# Mutating an antibody Fv against an Acb2/Tad1 hairpin domain protein

The target was a bacterial Acb2/Tad1 hairpin domain-containing protein.

Target sequence: MSERKTEGSVCCESRPETEGEYRVGVSFNPGGNADVDLIKRMAANLIDAVGAAGKDHRCTAIAQTAFEEGAMWAVKSVTKPKRH

Starting Fv, numbered sequentially along each chain: VH: EVQLQESGPSLVKPSQTLSLTCSVTGDSITSGDWSWIRKFPGNKLEYMGYIKSDGDTGYHPSLKSRISITRDTSKNQYYLQLNSVTTEDTATYYCARIQSDYWGQGTSVTVSS VL: DIVLTQSPATLSVTPGDSVSLSCRASQSIFDFLHWYQQKSHESPRLLIKYARDRMSGIPSRFSGSGSGTDFTLSINSVETEDFGMYFCQQALQRITTFGGGTKLEIK

The two are predicted to dock like this:
């Protein structure tokens, strides 16, 4: 019945992920890179915004896919190792 | 469990260089970004700068001419150097991994003749 | 530069009162706003991430709201351990900034 130390436990209260958060994997950052966190949060917000405001289902789906793809490339860019 | 601990002098004379060490245990300093933050008398917080997992740094514009953040990965330590200090640099200095809410206990530094 | 203005500077209350702390940004920071608590002789503790996401282990009496430029930290039924400093932080820029703080003190 040991209590965990709170200073090292940075874990949000449980809530359902949004569509954007799910699609970009907003919590997956094993390298701890702060630029990855920023990019993923922004992309998740874009995906969610067009999901809420979109009036045409096809255009919405295309936009959300483009934001997701852009996030993948941006994450690759900010984590790219130096050229050998 | 990740722990951070600041160390260094508690008193520095004006015009000298303030040098602080952050000792990290429980994780490698090459895993994540590491920061220095200070709290002035009057409870104002200032983010001073960071060192990334790959060694790149970034600094607060007002400090850029006199701050340096470095590391020694073999000792799992990172460092703050602040040149040409004045009494306005009197503060409690924290090392932190902000993204994970890991903070040291803070070290009080007074700049006085 | 993104300036965060917290108000009021000091808030004197009796335990059991409910309070709201304001943080206003000089330009939109979307939801990139975090709230910290700092008690005397302690390090800051993250309460709320991204305007409204309460950290694990933070009591449910704490909640955050707002987006863009106007943000609020609410504490329902203040308890004696809640007294101390509260800071907002913009996390939009890598060189982050903090608000001037609100001191929550016993009346």
């Amino acid at each position: 019945m040991s209590e965990r130390k709170t200073e090292g436990s940075v874990c949000c209260e449980s809530r359902p992920e949004t569509e954007g958060e799910y699609r970009v994997g907003v919590s997956f950052n094993p390298g701890g890179n702060a630029d990855v966190d920023l990019i993923k949060r922004m992309a998740a917000n874009l995906i969610d915004a067009v999901g809420a405001a979109g009036k045409d289902h096809r255009c919405t789906a295309i936009a959300q896919t483009a934001f997701e793809e852009g996030a993948m490339w941006a994450v690759k860019s900010v984590t790219k190792p130096k050229r050998h | 469990e990740v722990q951070l601990q600041e160390s260094g002098p508690s008193l520095v004379k004006p015009s000298q260089t303030l040098s602080l060490t952050c000792s990290v245990t429980g994780d490698s300093i090459t895993s994540g970004d590491w920061s220095w933050i200070r709290k002035f008398p009057g409870n104002k917080l200032e983010y001073m700068g960071y060192i990334k997992s790959d060694g790149d740094t970034g600094y607060h514009p007002s400090l850029k001419s006199r701050i340096s953040i470095t590391r020694d990965t073999s000792k799992n330590q990172y460092y703050l150097q602040l040149n040409s200090v004045t009494t306005e640099d009197t503060a409690t200095y924290y090392c932190a991994r902000i993204q994970s809410d890991y903070w040291g206990q803070g070290t009080s530094v007074t700049v006085s003749s | 530069d993104i300036v965060l203005t917290q108000s009021p500077a000091t808030l004197s209350v009796t335990p059991g009162d409910s309070v709201s702390l304001s943080c206003r940004a000089s330009q939109s920071i979307f939801d990139f706003l975090h709230w910290y608590q700092q008690k005397s002789h302690e390090s800051p503790r993250l309460l709320i991430k991204y305007a409204r996401d309460r950290m694990s282990g933070i009591p449910s009496r704490f909640s955050g709201s707002g987006s863009g430029t106007d943000f609020t930290l609410s504490i329902n039924s203040v308890e004696t351990e809640d007294f101390g400093m509260y800071f907002c932080q913009q996390a939009l820029q890598r060189i982050t900034t903090f608000g001037g703080g609100t001191k929550l003190e016993i009346k």

All structures and outcomes here were predicted by computer, and none was measured in an experiment.

## The second CDR loops

Step 1 changed VH Asp54 to Asn and VL Arg54 to Lys, and computed binding held level. Asn54 only grazed target Lys80 and Lys82, where Asp had made no steady contact. VL residue 54 moved its backbone hydrogen bond from target Glu13 to Cys12, a kind of bond that needs no particular side chain. The starting design remained the current lead.

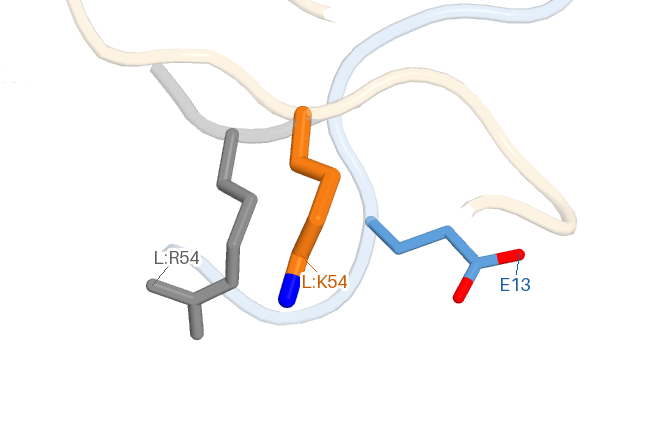
VL Arg54 to Lys beside target Glu13, with the old side chain in gray, the new one in orange and target residues in blue. Only one of the repeated predictions is pictured each time, with dashes for its possible hydrogen bonds; the discussion ignores those that don't recur across predictions.

## The target helix from Ala34 to Asn45

Step 2 mutated VH Gln99 to Tyr in CDR-H3 and VL Asp31 to Gln in CDR-L1. The predicted effect was positive, and both joined the current lead. Each kept its predecessor's contact, Tyr99 resting on target Ala34 and Gln31 hydrogen bonding to target Asn45. Elsewhere, VL Phe30 settled against target Met42, and VL Asp53 gained a salt bridge to target Arg41. These additions may explain the gain, but neither mutation could be credited alone.

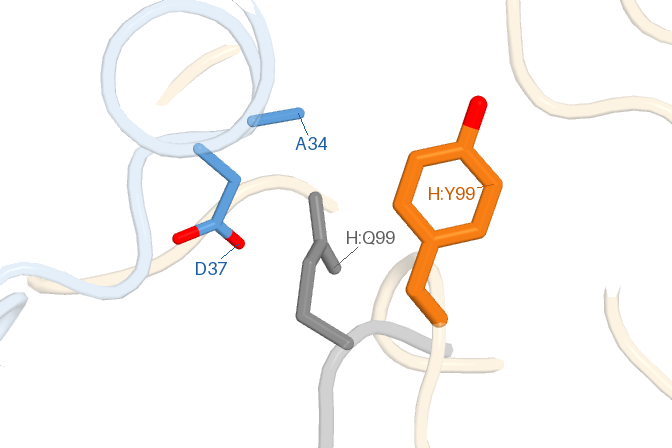
VH Gln99 to Tyr, with target Ala34 and Asp37.

In step 3, VL Phe32 to Leu and VL Leu92 to Val sent computed binding sharply down, and both were discarded. The complex could no longer be placed with confidence, so the new contacts were unknown. Phe32 had lain against target Leu38, Arg41 and Met42, while Leu92 had only brushed Leu38. Losing the broad aromatic ring over that largely nonpolar patch was the likelier cause.

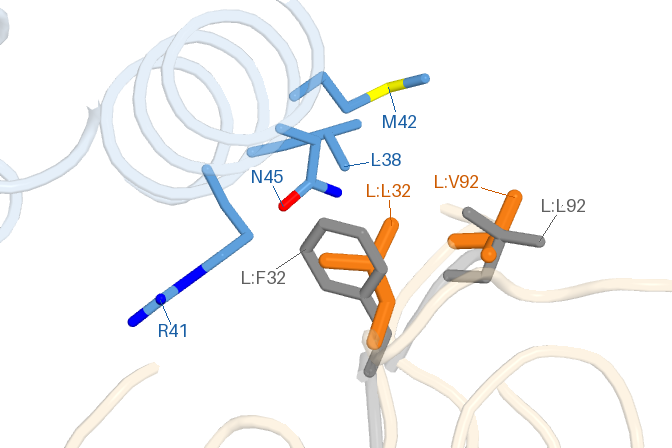
VL Phe32 to Leu and Leu92 to Val, with target Leu38, Arg41, Met42 and Asn45.

Step 4 combined VH Ser53 to Arg with VL Gln31 to Glu. Computed binding went up, and the pair entered the current lead. Arg53 hydrogen bonded to the backbone of target Gly31, where Ser had held nothing steadily, and Glu31 preserved the bond to target Asn45. The Fv also shifted. VH Asp33 let go of the target Ala34 backbone, while VH Tyr99 gained packing on target Gly32 and hydrogen bonds to Asn29 and Asp37. The benefit may have come partly from this reseating.

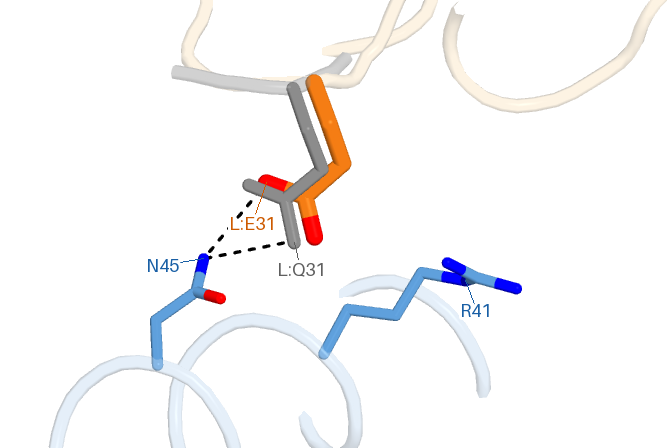
VL Gln31 to Glu, with target Arg41 and Asn45.

## Around target Asp35 and Arg41

For step 5, VH Lys52 to Tyr and VH Asp54 to Asn, the predicted effect was negative, and neither was kept. Lys52 had formed a salt bridge with target Asp35, which the uncharged Tyr hardly reached. Asn54 retained the packing and backbone hydrogen bond that Asp now made with target Lys82. The missing charge pair therefore seemed the main cost.

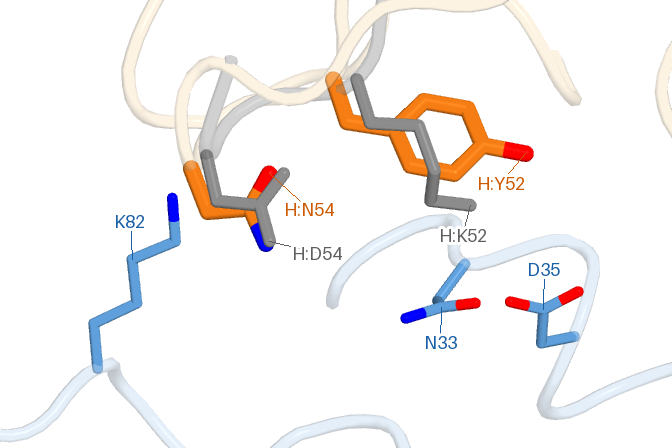
VH Lys52 to Tyr and Asp54 to Asn, with target Asn33, Asp35 and Lys82.

Step 6 took VL Asp53 to Trp and VL Arg94 to Asn, with a strongly negative predicted effect that left the current lead in place. Asp53 had bridged target Arg15 and Arg41, whereas Trp merely packed against Glu13 and Arg41. In CDR-L3, the shorter, neutral Asn94 gave up the salt bridge to target Asp35. Added bulk apparently could not repay the loss of charge pairing at two sites.

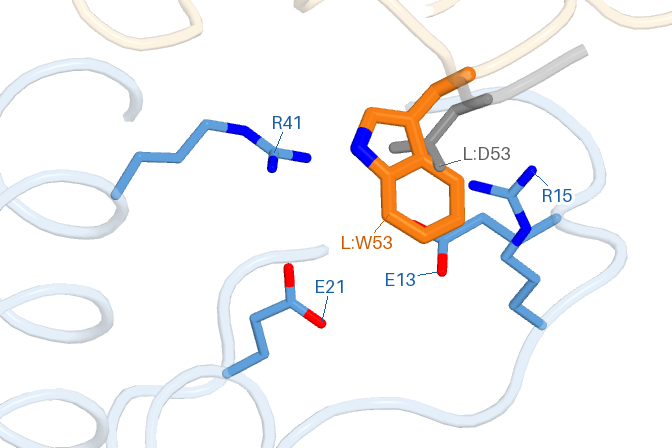
VL Asp53 to Trp, with target Glu13, Arg15, Glu21 and Arg41.

With VL Tyr50 to Asp and VL Asp53 to His in step 7, computed binding fell steeply, and both were dropped. Tyr50 had covered target Asp37 and Arg41 and hydrogen bonded to Asp37. Asp50 paired with Arg41 but put a negative charge beside Asp37. His53 replaced its predecessor's salt bridges with packing on target Cys11 and Arg15 and a hydrogen bond to Arg15. A new bridge from VL Lys49 to target Asp37 evidently did not compensate.

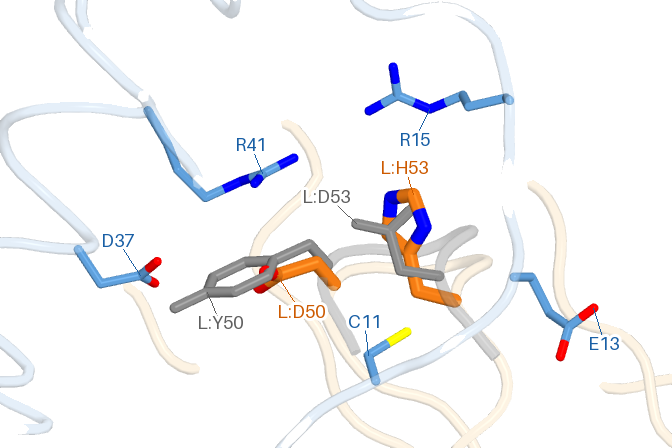
VL Tyr50 to Asp and Asp53 to His, with target Cys11, Glu13, Arg15, Asp37 and Arg41.

## The target loops and the edges of the site

Step 8 changed VH Tyr99 to Pro and VL Ser56 to Asn. Computed binding went down, so neither was retained. Tyr99 had spanned target Asn29, Gly32, Ala34 and Asp37, but Pro, lacking both its reach and its hydroxyl, made no steady contact, and the Fv moved. Asn56, like Ser, only skimmed the loop around target Val10, which pointed to the lost Tyr as the cause.

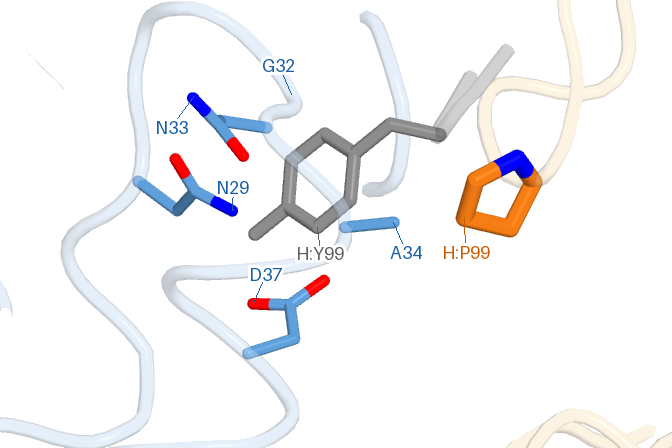
VH Tyr99 to Pro, with target Asn29, Gly32, Asn33, Ala34 and Asp37.

Step 9, VH Asp54 to Tyr with VL Phe30 to Trp, had a neutral predicted effect and was not adopted. Tyr54 traded the contacts with target Lys82 for packing on Pro81. Trp30 stayed on target Met42 and extended to Asn45, while VL Glu31 paired with target Arg41 but approached the like charge of Glu21. Gains and losses may have cancelled.

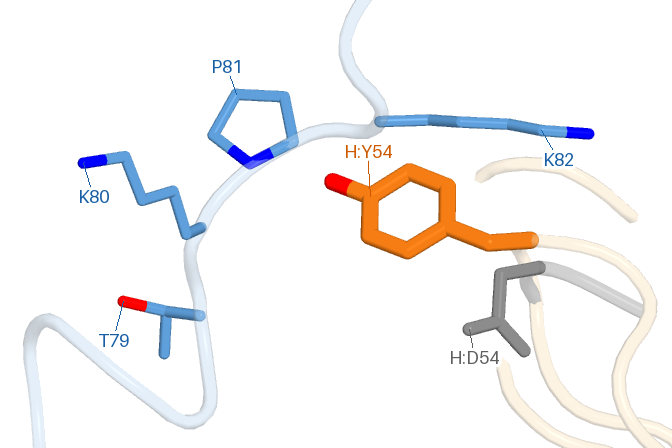
VH Asp54 to Tyr, with target Thr79, Lys80, Pro81 and Lys82.

Step 10 paired VH Asp33 to Thr with VL Ser56 to Val. The predicted effect was negative, and the current lead stood. Val56 packed on target Val10 and Cys12 and made a backbone hydrogen bond to Val10. Thr33, however, lost Asp's light touch on target Gly32 and Asn33, and VH Tyr99 lost its hydrogen bonds and its Gly32 contact. The cost may have lain on the VH side, though the contacts did not settle it.

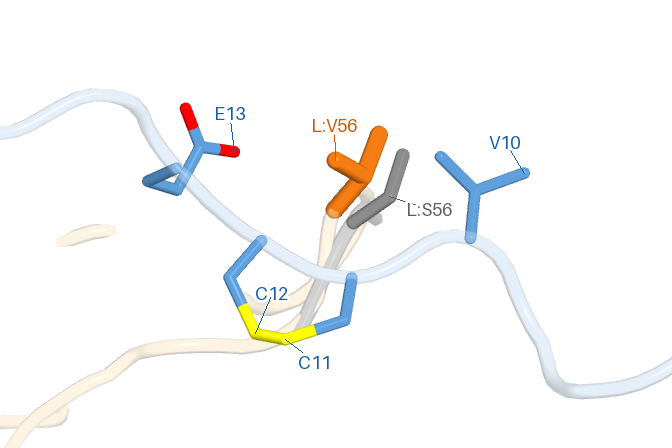
VL Ser56 to Val, with target Val10, Cys11, Cys12 and Glu13.

When step 11 mutated VH Tyr99 to Ser and VL Arg54 to Met, computed binding dropped a long way, and both were set aside. Ser99 reached only target Gly32, suggesting that a hydroxyl was of little use without the ring that carried it. Met54 lost the backbone hydrogen bond to target Cys12, and the Fv shifted. Both ends of the interface had loosened, so either mutation could have contributed.

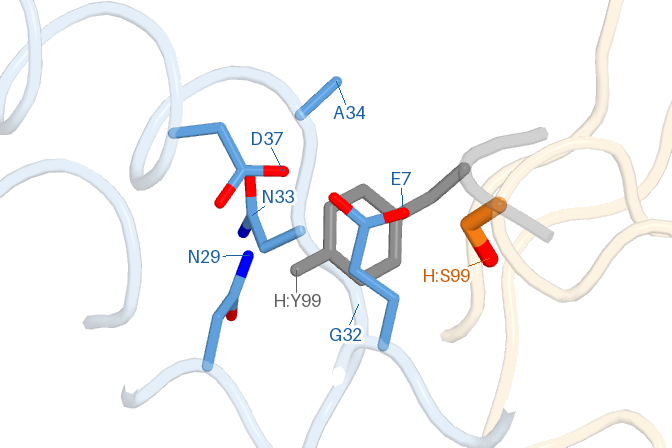
VH Tyr99 to Ser, with target Glu7, Asn29, Gly32, Asn33, Ala34 and Asp37.

Step 12 introduced VH Asp101 to Ser and VL Phe30 to Trp. Computed binding was essentially unchanged, as was the current lead. Neither Asp nor Ser at VH 101 had a steady partner. Trp30 again covered target Met42 and Asn45, and VL Glu31 bridged to target Arg41. As the Fv moved, VH Tyr99 shed the same contacts as in step 10, so that loss alone did not dictate an outcome.

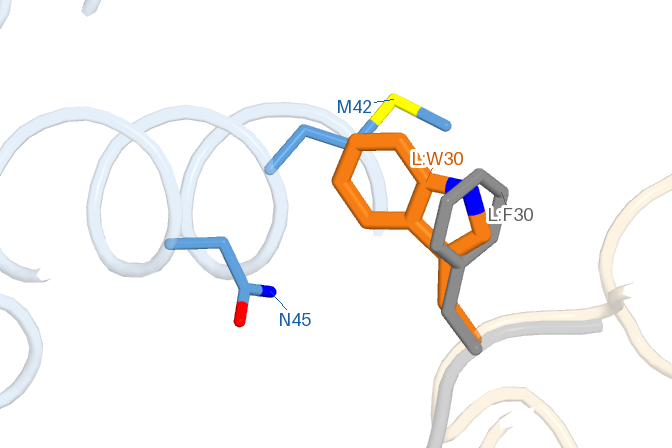
VL Phe30 to Trp, with target Met42 and Asn45.

In step 13, VL Arg54 to Lys and VL Ser56 to Leu raised computed binding, and both passed into the current lead. Lys54 moved the backbone hydrogen bond from target Cys12 to Glu13, adding packing and a salt bridge there. Where Ser had scarcely made contact, Leu56 lay across target Val10, Cys12 and Glu13 and bonded to the Val10 backbone. Lys54 had brought no gain in step 1, hinting that Leu or the combination mattered, but both the background and the accompanying mutation differed.

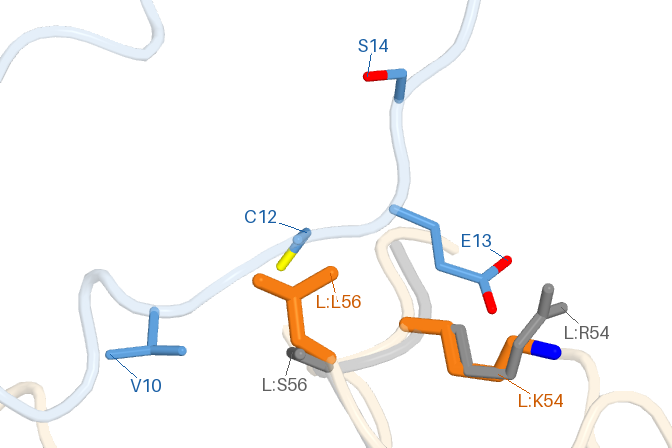
VL Arg54 to Lys and Ser56 to Leu, with target Val10, Cys12, Glu13 and Ser14.

## CDR-H3 near target Gly8

Step 14 made VH Ser100 to Arg and VH Asp101 to Gly. The predicted effect was negative, and neither was carried forward. Both original residues had just grazed target Gly8. Gly101 made no steady contact, while Arg100 hydrogen bonded to the backbone of target Asn29 and Pro30. VH Arg53 lost its bond to neighboring target Gly31, so the two arginines may have competed for one loop.

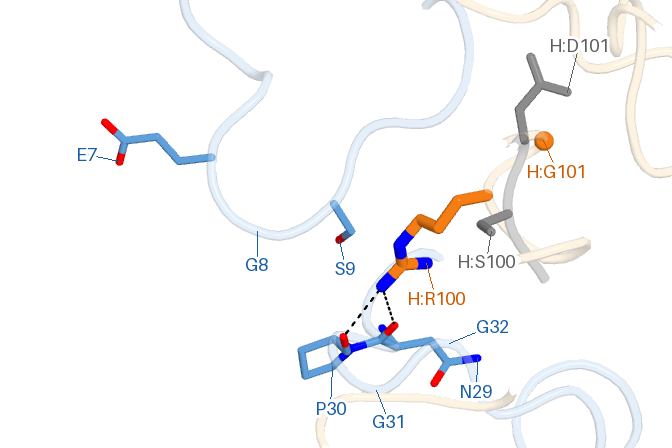
VH Ser100 to Arg and Asp101 to Gly, with target Glu7 to Ser9 and Asn29 to Gly32.

Step 15 combined VH Gly32 to Asp with VH Asp101 to Gly, leaving computed binding flat and the current lead unaltered. Asp32 brushed target Gly32, where the original residue had no steady contact, and Gly101 only skirted target Glu7 to Ser9. Since Gly101 was tolerated here, Arg100 was the likelier liability in step 14.

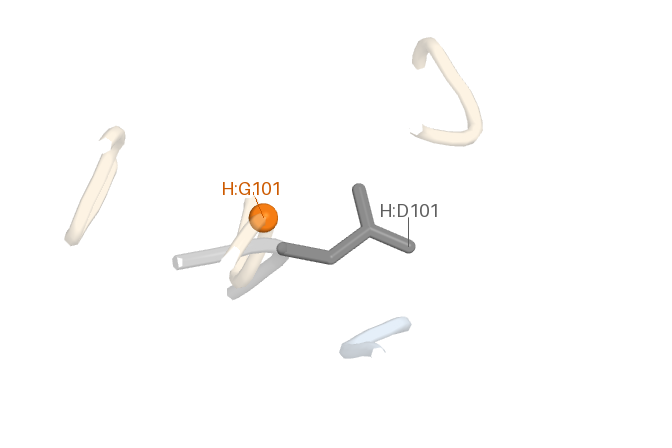
VH Asp101 to Gly, with no target residue close enough to be drawn.

## What the predictions favored

The best design came from step 13, with computed binding far above the start and a confidently modelled interface. It carried VH Ser53 to Arg and Gln99 to Tyr, plus VL Asp31 to Glu, Arg54 to Lys and Ser56 to Leu.

Final sequence: VH: EVQLQESGPSLVKPSQTLSLTCSVTGDSITSGDWSWIRKFPGNKLEYMGYIKRDGDTGYHPSLKSRISITRDTSKNQYYLQLNSVTTEDTATYYCARIYSDYWGQGTSVTVSS VL: DIVLTQSPATLSVTPGDSVSLSCRASQSIFEFLHWYQQKSHESPRLLIKYARDKMLGIPSRFSGSGSGTDFTLSINSVETEDFGMYFCQQALQRITTFGGGTKLEIK

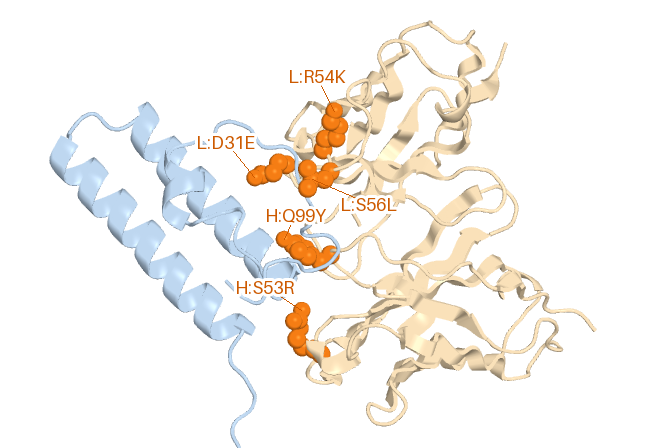
The final complex, with the target in pale blue, the binder in pale orange and side chains that differ from the start as orange spheres.

Because mutations came in pairs, each preference was an inference. The predictions favored aromatic rings along the target helix: VL Phe32 over Leu38, Arg41 and Met42, VL Tyr50 over Asp37 and Arg41, and VH Tyr99 between Asn29 and Asp37. They also favored matched charges, with VH Lys52 and VL Arg94 at target Asp35, and VL Asp53 between target Arg15 and Arg41.

Around that core, the favored design used VL Glu31 to hydrogen bond with target Asn45, and VH Arg53 to reach the target Gly31 backbone. It held the target loop from Val10 to Glu13 with a positive side chain at VL 54 and a hydrophobic Leu at VL 56. VH 54, VH 101 and VL 30 appeared more tolerant. The predictions argued against shrinking the central aromatics, neutralizing the salt bridges, placing an acid beside target Asp37, or adding Arg at VH 100.